User: How does this starting nanobody sit on its target, a putative anti-sigma factor antagonist from Terriglobia?

Nanobody: QVQLQESGGGLVAAGGSLRLSCAASGNISSIKVTGWYRQAPGKERELVASISKDGSTDYADSVKGRFTISRDNAKNTVYLAMASLKPEDTAVYYCAAISISLFPDPEYWEYAVDYWGQGTQVTVSS

Target: MLMEISHTEIAPATAVVTLTGKLMMGPESAQIVNLVDDLMQRGKRIIVFDMGGVTAIDSTGIGRFIYTYNKLAGAGGDMRMAGATGHVFQTFKVSLLDKVFRFFPSVEDAVSAA

Backbone model:
């Protein structure tokens, strides 16, 4: 089962990471951590995850976002979650992470947030 | 470490009220969100209500208008006031808190910290 990751860099410190497919245990979802580390080395401090194409997530997938959240917070940055809906959003909610992570209806909203 | 202790459960007639308490001790400054969950026999655990450090609350649709979550910061205690109780509210109620530590080990794939109480039984008789 393949998850795909792509990204674009916008503005001096902002990147949008687009995730498609299932964020579950496996080498594909582990790439999220590597990409976040690379983007931060390149000076990005606001990372927006476009979740609109994500169809499933498990505890390992959630762990990738906990890692990212903590790393960005420690560097004075911000993690933003865009387009998470349905059962994917409910997975965050039942773990109480809907009140820890910042969720936005769209990438546009997440990018323009303060 | 965070420890959570629930109290206030019991047997109550339908239409009645109870107030559950979740007292927190230990490294309580690290708590970002506290929630109440419940699990009826043979059913999955469900989130009932949550309250964030900044006071934002959320409720399951099945309890909106009947249950109220609140926090007393001086006592480090989160409450669940339950009114208009129904037999279907019968369950073991669990307090849980989430605390996300900065810079967890990058090889660590579990949630940073999940803390759970031992549970308190609520039984609503018809």
């Amino acid at each position: 089962m393949l998850m795909e990751i792509s990204h674009t860099e916008i503005a001096p410190a902002t990147a949008v990471v687009t995730l498609t497919g299932k964020l579950m245990m496996g080498p594909e979802s582990a790439q999220i951590v590597n990409l976040v580390d690379d983007l931060m080395q390149r000076g990005k401090r606001i990372i927006v995850f476009d979740m609109g194409g994500v169809t499933a997530i498990d505890s390992t997938g959630i762990g990738r976002f906990i890692y990212t959240y903590n790393k960005l917070a420690g560097a004075g940055g911000d993690m933003r979650m865009a387009g998470a809906t349905g059962h994917v959003f409910q997975t965050f909610k039942v773990s109480l992470l809907d009140k820890v992570f910042r969720f936005f209806p769209s990438v546009e909203d997440a990018v323009s947030a303060a | 470490q965070v420890q959570l202790q629930e109290s206030g459960g019991g047997l109550v007639a339908a239409g009645g009220s109870l107030r559950l308490s979740c007292a927190a001790s230990g490294n309580i400054s690290s708590i970002k969100v506290t929630g109440w969950y419940r699990q009826a026999p043979g059913k999955e655990r469900e989130l009932v209500a949550s309250i964030s450090k900044d006071g934002s609350t959320d409720y399951a649709d099945s309890v909106k208008g009947r249950f109220t979550i609140s926090r007393d910061n001086a006592k480090n205690t989160v409450y669940l006031a339950m009114a208009s109780l129904k037999p279907e509210d019968t369950a073991v109620y669990y307090c849980a808190a989430i605390s996300i530590s900065l810079f967890p080990d990058p090889e660590y794939w579990e949630y940073a910290v999940d803390y759970w109480g031992q549970g308190t039984q609520v039984t609503v008789s018809s």

Reply: It covers a mostly helical surface, with binder Val33, Tyr37, Leu47 and Ile98 surrounding the target's loop residue Leu96. CDR2 meets target Lys93 and Lys99, while CDR3 reaches target Tyr67, Tyr69 and Asn70. Numbering is sequential along each chain, not an antibody scheme. All structures and binding outcomes here are computed, without experimental support.

User: What does Asp58Gln + Ile98Ala do to the binder?

Reply: Asp58 forms a salt bridge with target Lys93, and Ile98 rests against target Leu96 and Leu97. Predicted binding is much weaker, with no reliable pose. Losing either the charge pair or the hydrophobic contact could be responsible.

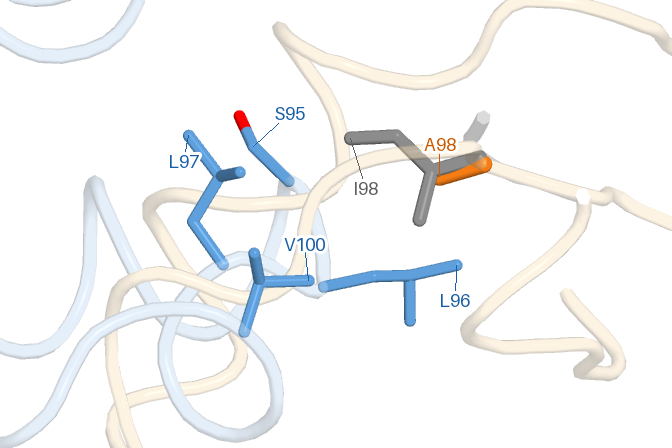
Ile98Ala overlaid on the earlier pose, with the old side chain gray, the new one orange and target residues, including Leu96 and Leu97, blue. Dashes in these pictures mark polar contacts in a single prediction; the description keeps to bonds found in a majority of the models.

User: And Ser50Asn + Asp58Glu?

Reply: Ser50 touches target Lys99, while Asp58 pairs with target Lys93 near the like-charged target Asp98. This step is a large predicted loss and leaves the placement uncertain. Glutamate keeps the charge, so length may matter, though Asn50 could also be at fault.

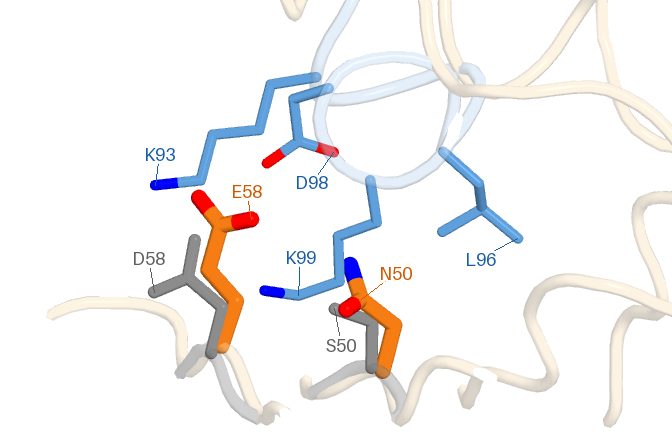
Ser50Asn + Asp58Glu overlaid on the earlier pose, near target Lys93, Asp98 and Lys99.

User: What about Ser56Pro + Asp58Thr?

Reply: Ser56 hydrogen-bonds to target Lys99, alongside Asp58's salt bridge. The pair is expected to reduce affinity sharply. No convincing pose emerges, perhaps because both polar links are compromised.

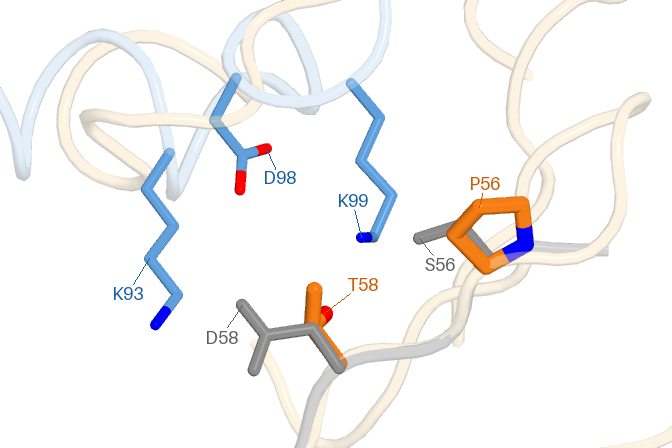
Ser56Pro + Asp58Thr overlaid on the earlier pose, near target Lys93 and Lys99.

User: How does Ser101Tyr fare?

Reply: Ser101, in CDR3, hydrogen-bonds through its backbone to target Asn70. The substitution is predicted to diminish binding. Tyrosine finds no lasting partner, although binder Thr57 gains a backbone bond to target Lys99. The bulky ring may shift the loop.

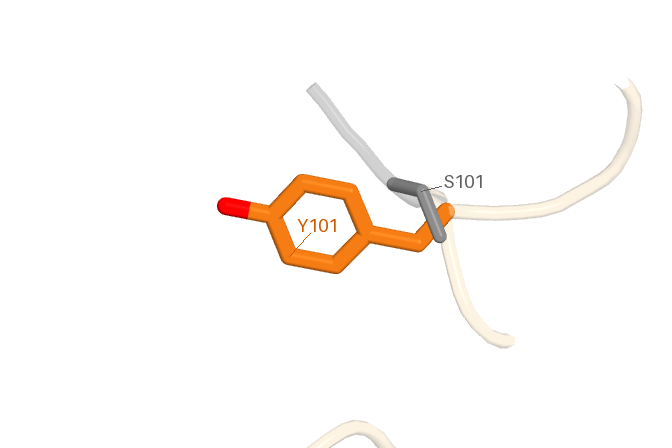
Ser101Tyr, with no target residue close enough to draw.

User: And Ala96Ile + Ile98Phe?

Reply: Binder Ala96 has no steady target contact, while Ile98 meets target Leu96 and Leu97. The step is predicted to be severely damaging, with no dependable pose. Crowding is plausible, but neither substitution is isolated.

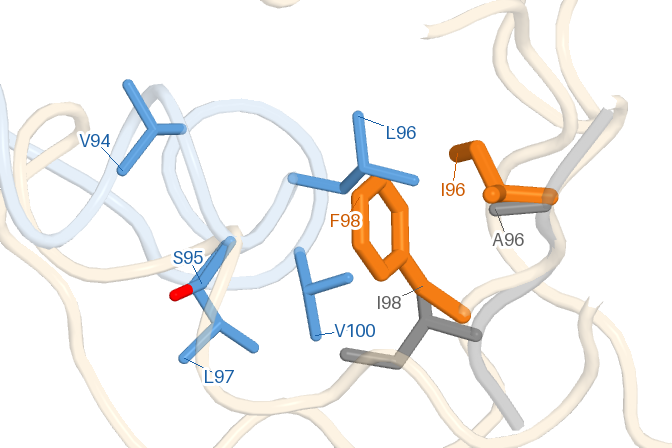
Ala96Ile + Ile98Phe overlaid on the earlier pose, near target Leu96 and Leu97.

User: What happens with Val33Ala?

Reply: Binder Val33, in CDR1, lies against target Leu96 and Lys99. Predicted binding is stronger, making this the current lead. Alanine keeps only the Lys99 contact. Binder Glu107 gains a salt bridge to target Arg64 and binder Ala112 meets target Leu97, while Ser56 loses its hydrogen bond. The smaller side chain may let the nanobody settle differently.

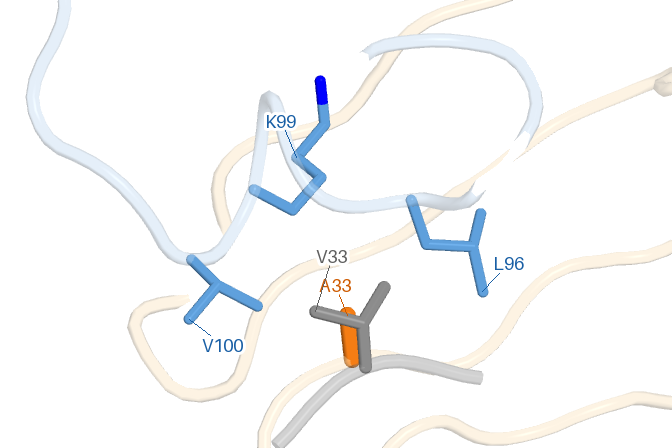
Val33Ala beside target Leu96, Lys99 and Val100.

User: On that lead, what does Ile100Asn do?

Reply: Ile100 nestles against target Tyr69 and Val100. The result is a predicted loss. Asparagine only grazes target Tyr69 and Asn70, suggesting this patch prefers a hydrophobic partner. Binder Leu102 picks up target Ile66 and Tyr69, but the binder's Ser50 contact and Glu107 bridge disappear.

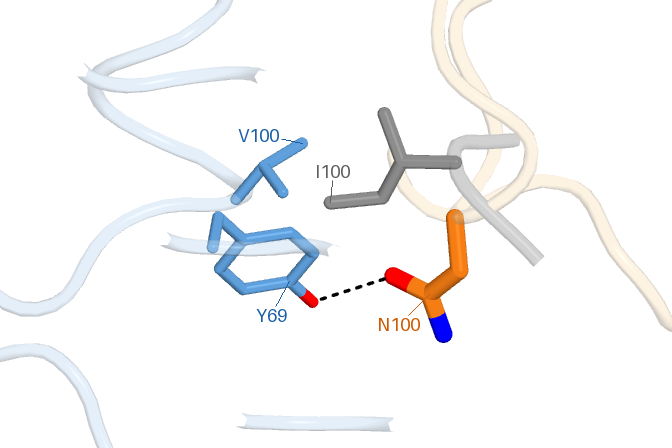
Ile100Asn near target Tyr69 and Val100, with the old binder overlaid on the new pose.

User: And Ser52Thr + Val113Ile?

Reply: Ser52 contacts target Lys99, and Val113 contacts target Ser95 and Leu96. Predicted binding is weaker. Thr52 keeps its partner, but Ile113 loses steady contact, possibly fitting poorly. Binder Asp58 gains a bridge to target Lys99, while the binder's Ser50 contact and Glu107 bridge are lost.

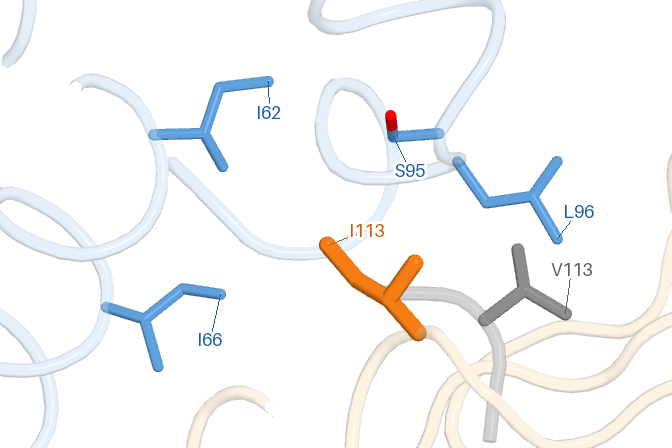
Val113Ile with target Ile62, Ile66, Ser95 and Leu96.

User: What about Glu110Ile?

Reply: Glu110 only brushes target Ser59. The substitution is predicted to be tolerated without improvement, so the current lead stays. Isoleucine skims target Ser59 and Ile66, probably too lightly to matter, and binder Glu107 loses its bridge.

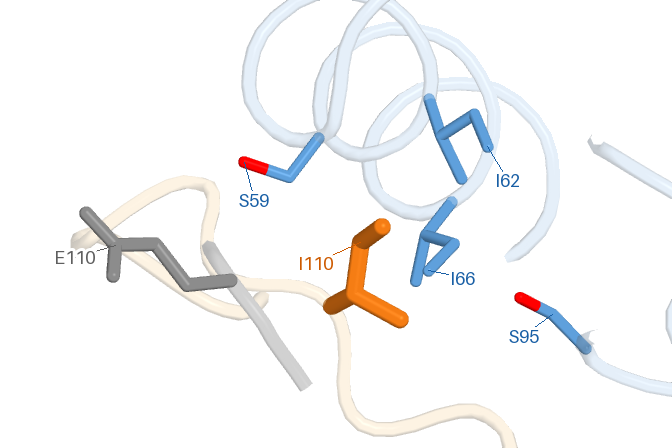
Glu110Ile near target Ser59 and Ile66.

User: How about Leu102Pro + Ala112Arg?

Reply: Leu102 lightly touches target Asn70, and Ala112 sits against target Leu97. This step is expected to enhance affinity and becomes the current lead. Pro102 still grazes Asn70, and Arg112 has no steady partner. However, binder Tyr111 gains a backbone-to-backbone hydrogen bond with target Ser59 and settles onto target Ile62 and Ile66. A rearranged CDR3 may outweigh the loss of the Glu107 bridge and of contacts from binder Ile98 to target Leu97 and binder Val113 to target Leu96. Neither substitution can be credited alone.

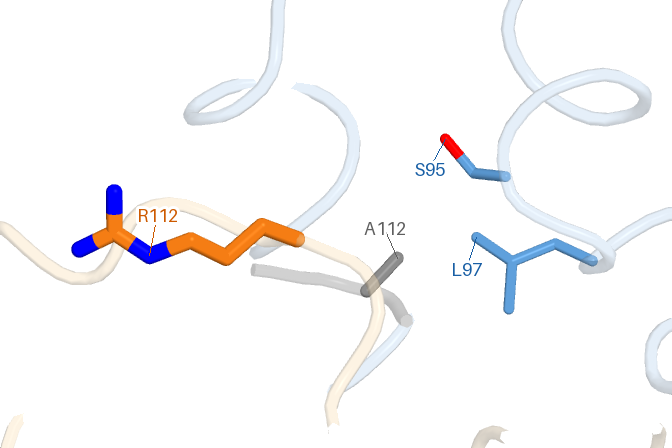
Ala112Arg near target Ser95 and Leu97.

User: What does Ile98Trp do?

Reply: Ile98 now contacts target Leu96 and Val100. Predicted binding is far weaker, without a trustworthy pose. Tryptophan is also hydrophobic, so the site probably selects for size and shape.

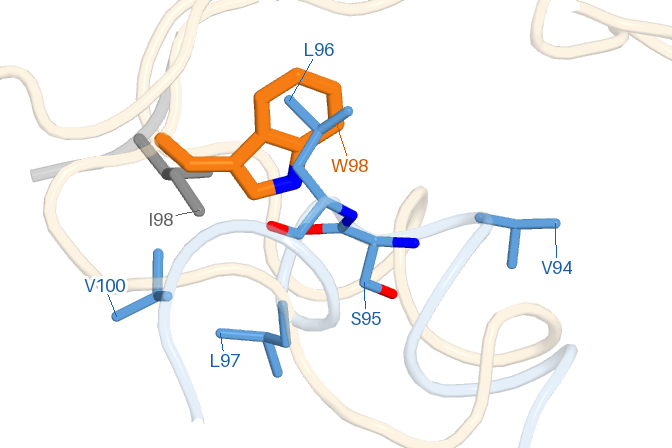
Ile98Trp overlaid on the earlier pose, near target Leu96 and Val100.

User: And Lys53Arg + Ile98Gly?

Reply: Lys53, in CDR2, has no lasting target contact, whereas Ile98 has those same hydrophobic partners. The predicted loss is large, and the pose is unresolved. Glycine probably leaves a gap, though Arg53 may contribute.

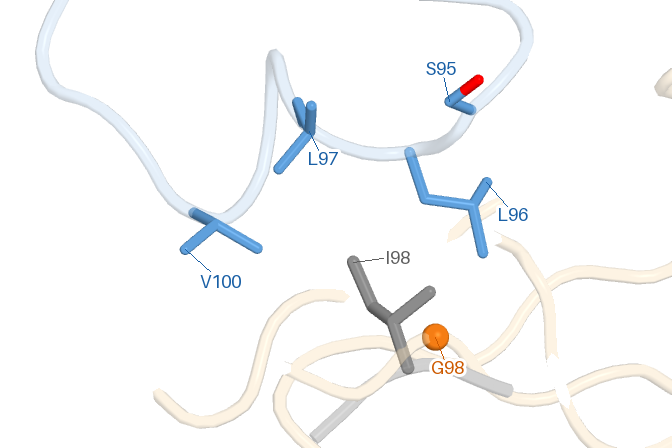
Ile98Gly beside target Leu96, Leu97 and Val100.

User: What about Asp58Leu alone?

Reply: Asp58 leans on target Lys93 and pairs with its charge. The substitution is predicted to diminish binding greatly, leaving no credible pose. This suggests the salt bridge outweighs any repulsion from target Asp98.

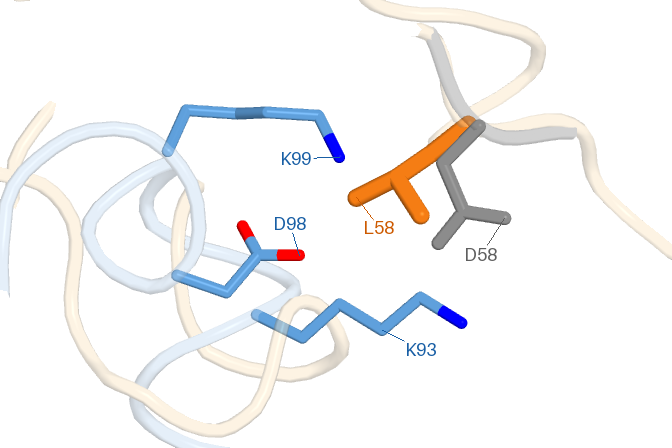
Asp58Leu overlaid on the earlier pose, near target Lys93 and Asp98.

User: How does Ser52Gly + Pro106Lys fare?

Reply: Ser52 touches target Lys99. Pro106 rests on target Tyr67, with a backbone hydrogen bond to target Arg64. The step is predicted to boost binding and becomes the current lead. Gly52 scarcely reaches Lys99. Lys106 loses the backbone bond but keeps Tyr67, meets target Val33 and forms a salt bridge with target Asp37, while binder Trp109 also gains contact with Tyr67. The new charge pair plausibly helps, although the substitutions are not separated.

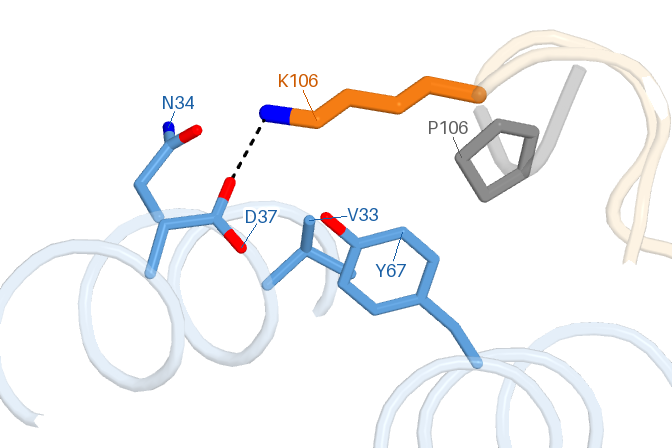
Pro106Lys with target Val33, Asp37 and Tyr67.

User: And Ser50Gly?

Reply: Ser50 now only skirts target Leu96 and Lys99. The change is expected to reduce affinity. Glycine keeps those faint contacts, binder Ile98 gains target Val100, and binder Trp109 loses target Tyr67. The local contacts do not explain the result.

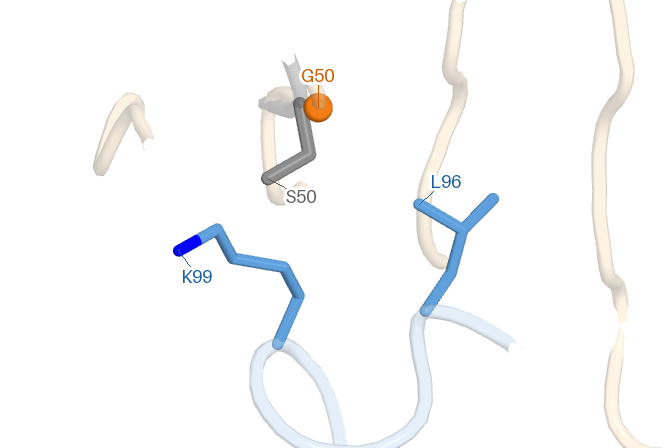
Ser50Gly near target Leu96 and Lys99.

User: What does Lys106Arg do?

Reply: Lys106 engages target Val33, Asp37 and Tyr67. Predicted binding is about the same, so lysine stays. Arginine keeps those partners and adds a hydrogen bond to target Asn34 and a backbone bond to target Arg64. Binder Trp109 loses target Tyr67, perhaps offsetting them.

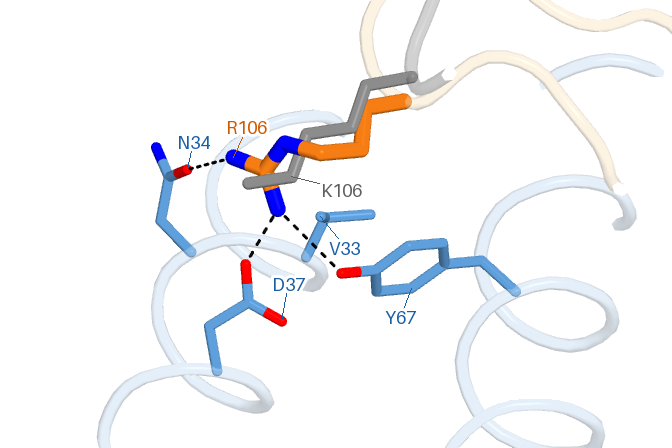
Lys106Arg with target Val33, Asn34, Asp37 and Tyr67.

User: Which design comes out best overall?

Reply: The one carrying Val33Ala + Ser52Gly + Leu102Pro + Pro106Lys + Ala112Arg. Its predicted binding is much stronger than the starting design's, and its interface is confidently modelled.

Sequence: QVQLQESGGGLVAAGGSLRLSCAASGNISSIKATGWYRQAPGKERELVASIGKDGSTDYADSVKGRFTISRDNAKNTVYLAMASLKPEDTAVYYCAAISISPFPDKEYWEYRVDYWGQGTQVTVSS

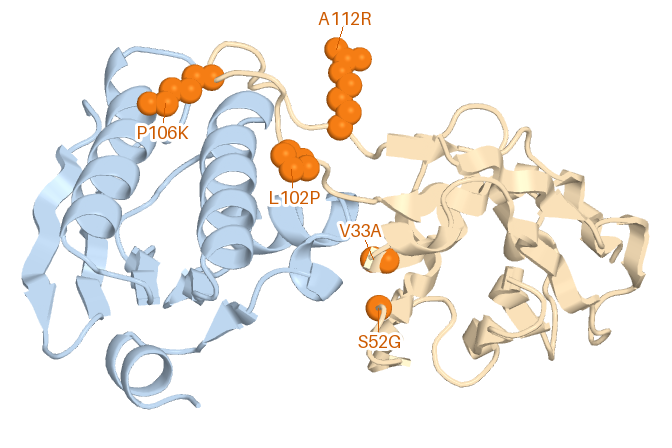
The final complex, with the target pale blue, the binder pale orange and changed side chains as orange spheres.

User: So what does this target want from a binder?

Reply: The predictions favor hydrophobic cover for target Leu96 from binder Tyr37, Leu47 and Ile98, and for the surface around target Ile66 and Tyr67 from binder Ile100, Phe103, Trp109 and Tyr111. Of these, only Ile98 and Ile100 are probed by substitution.

They also favor complementary charges: aspartate at binder position 58 facing target Lys93, and lysine or arginine at 106 facing target Asp37. Small side chains suit other binder positions, with alanine at 33 and serine at 50 and 101.

On the binder, the predictions argue against replacing Asp58, shrinking or enlarging Ile98, making position 100 polar, putting a bulky ring at 101 or removing the side chain at 50.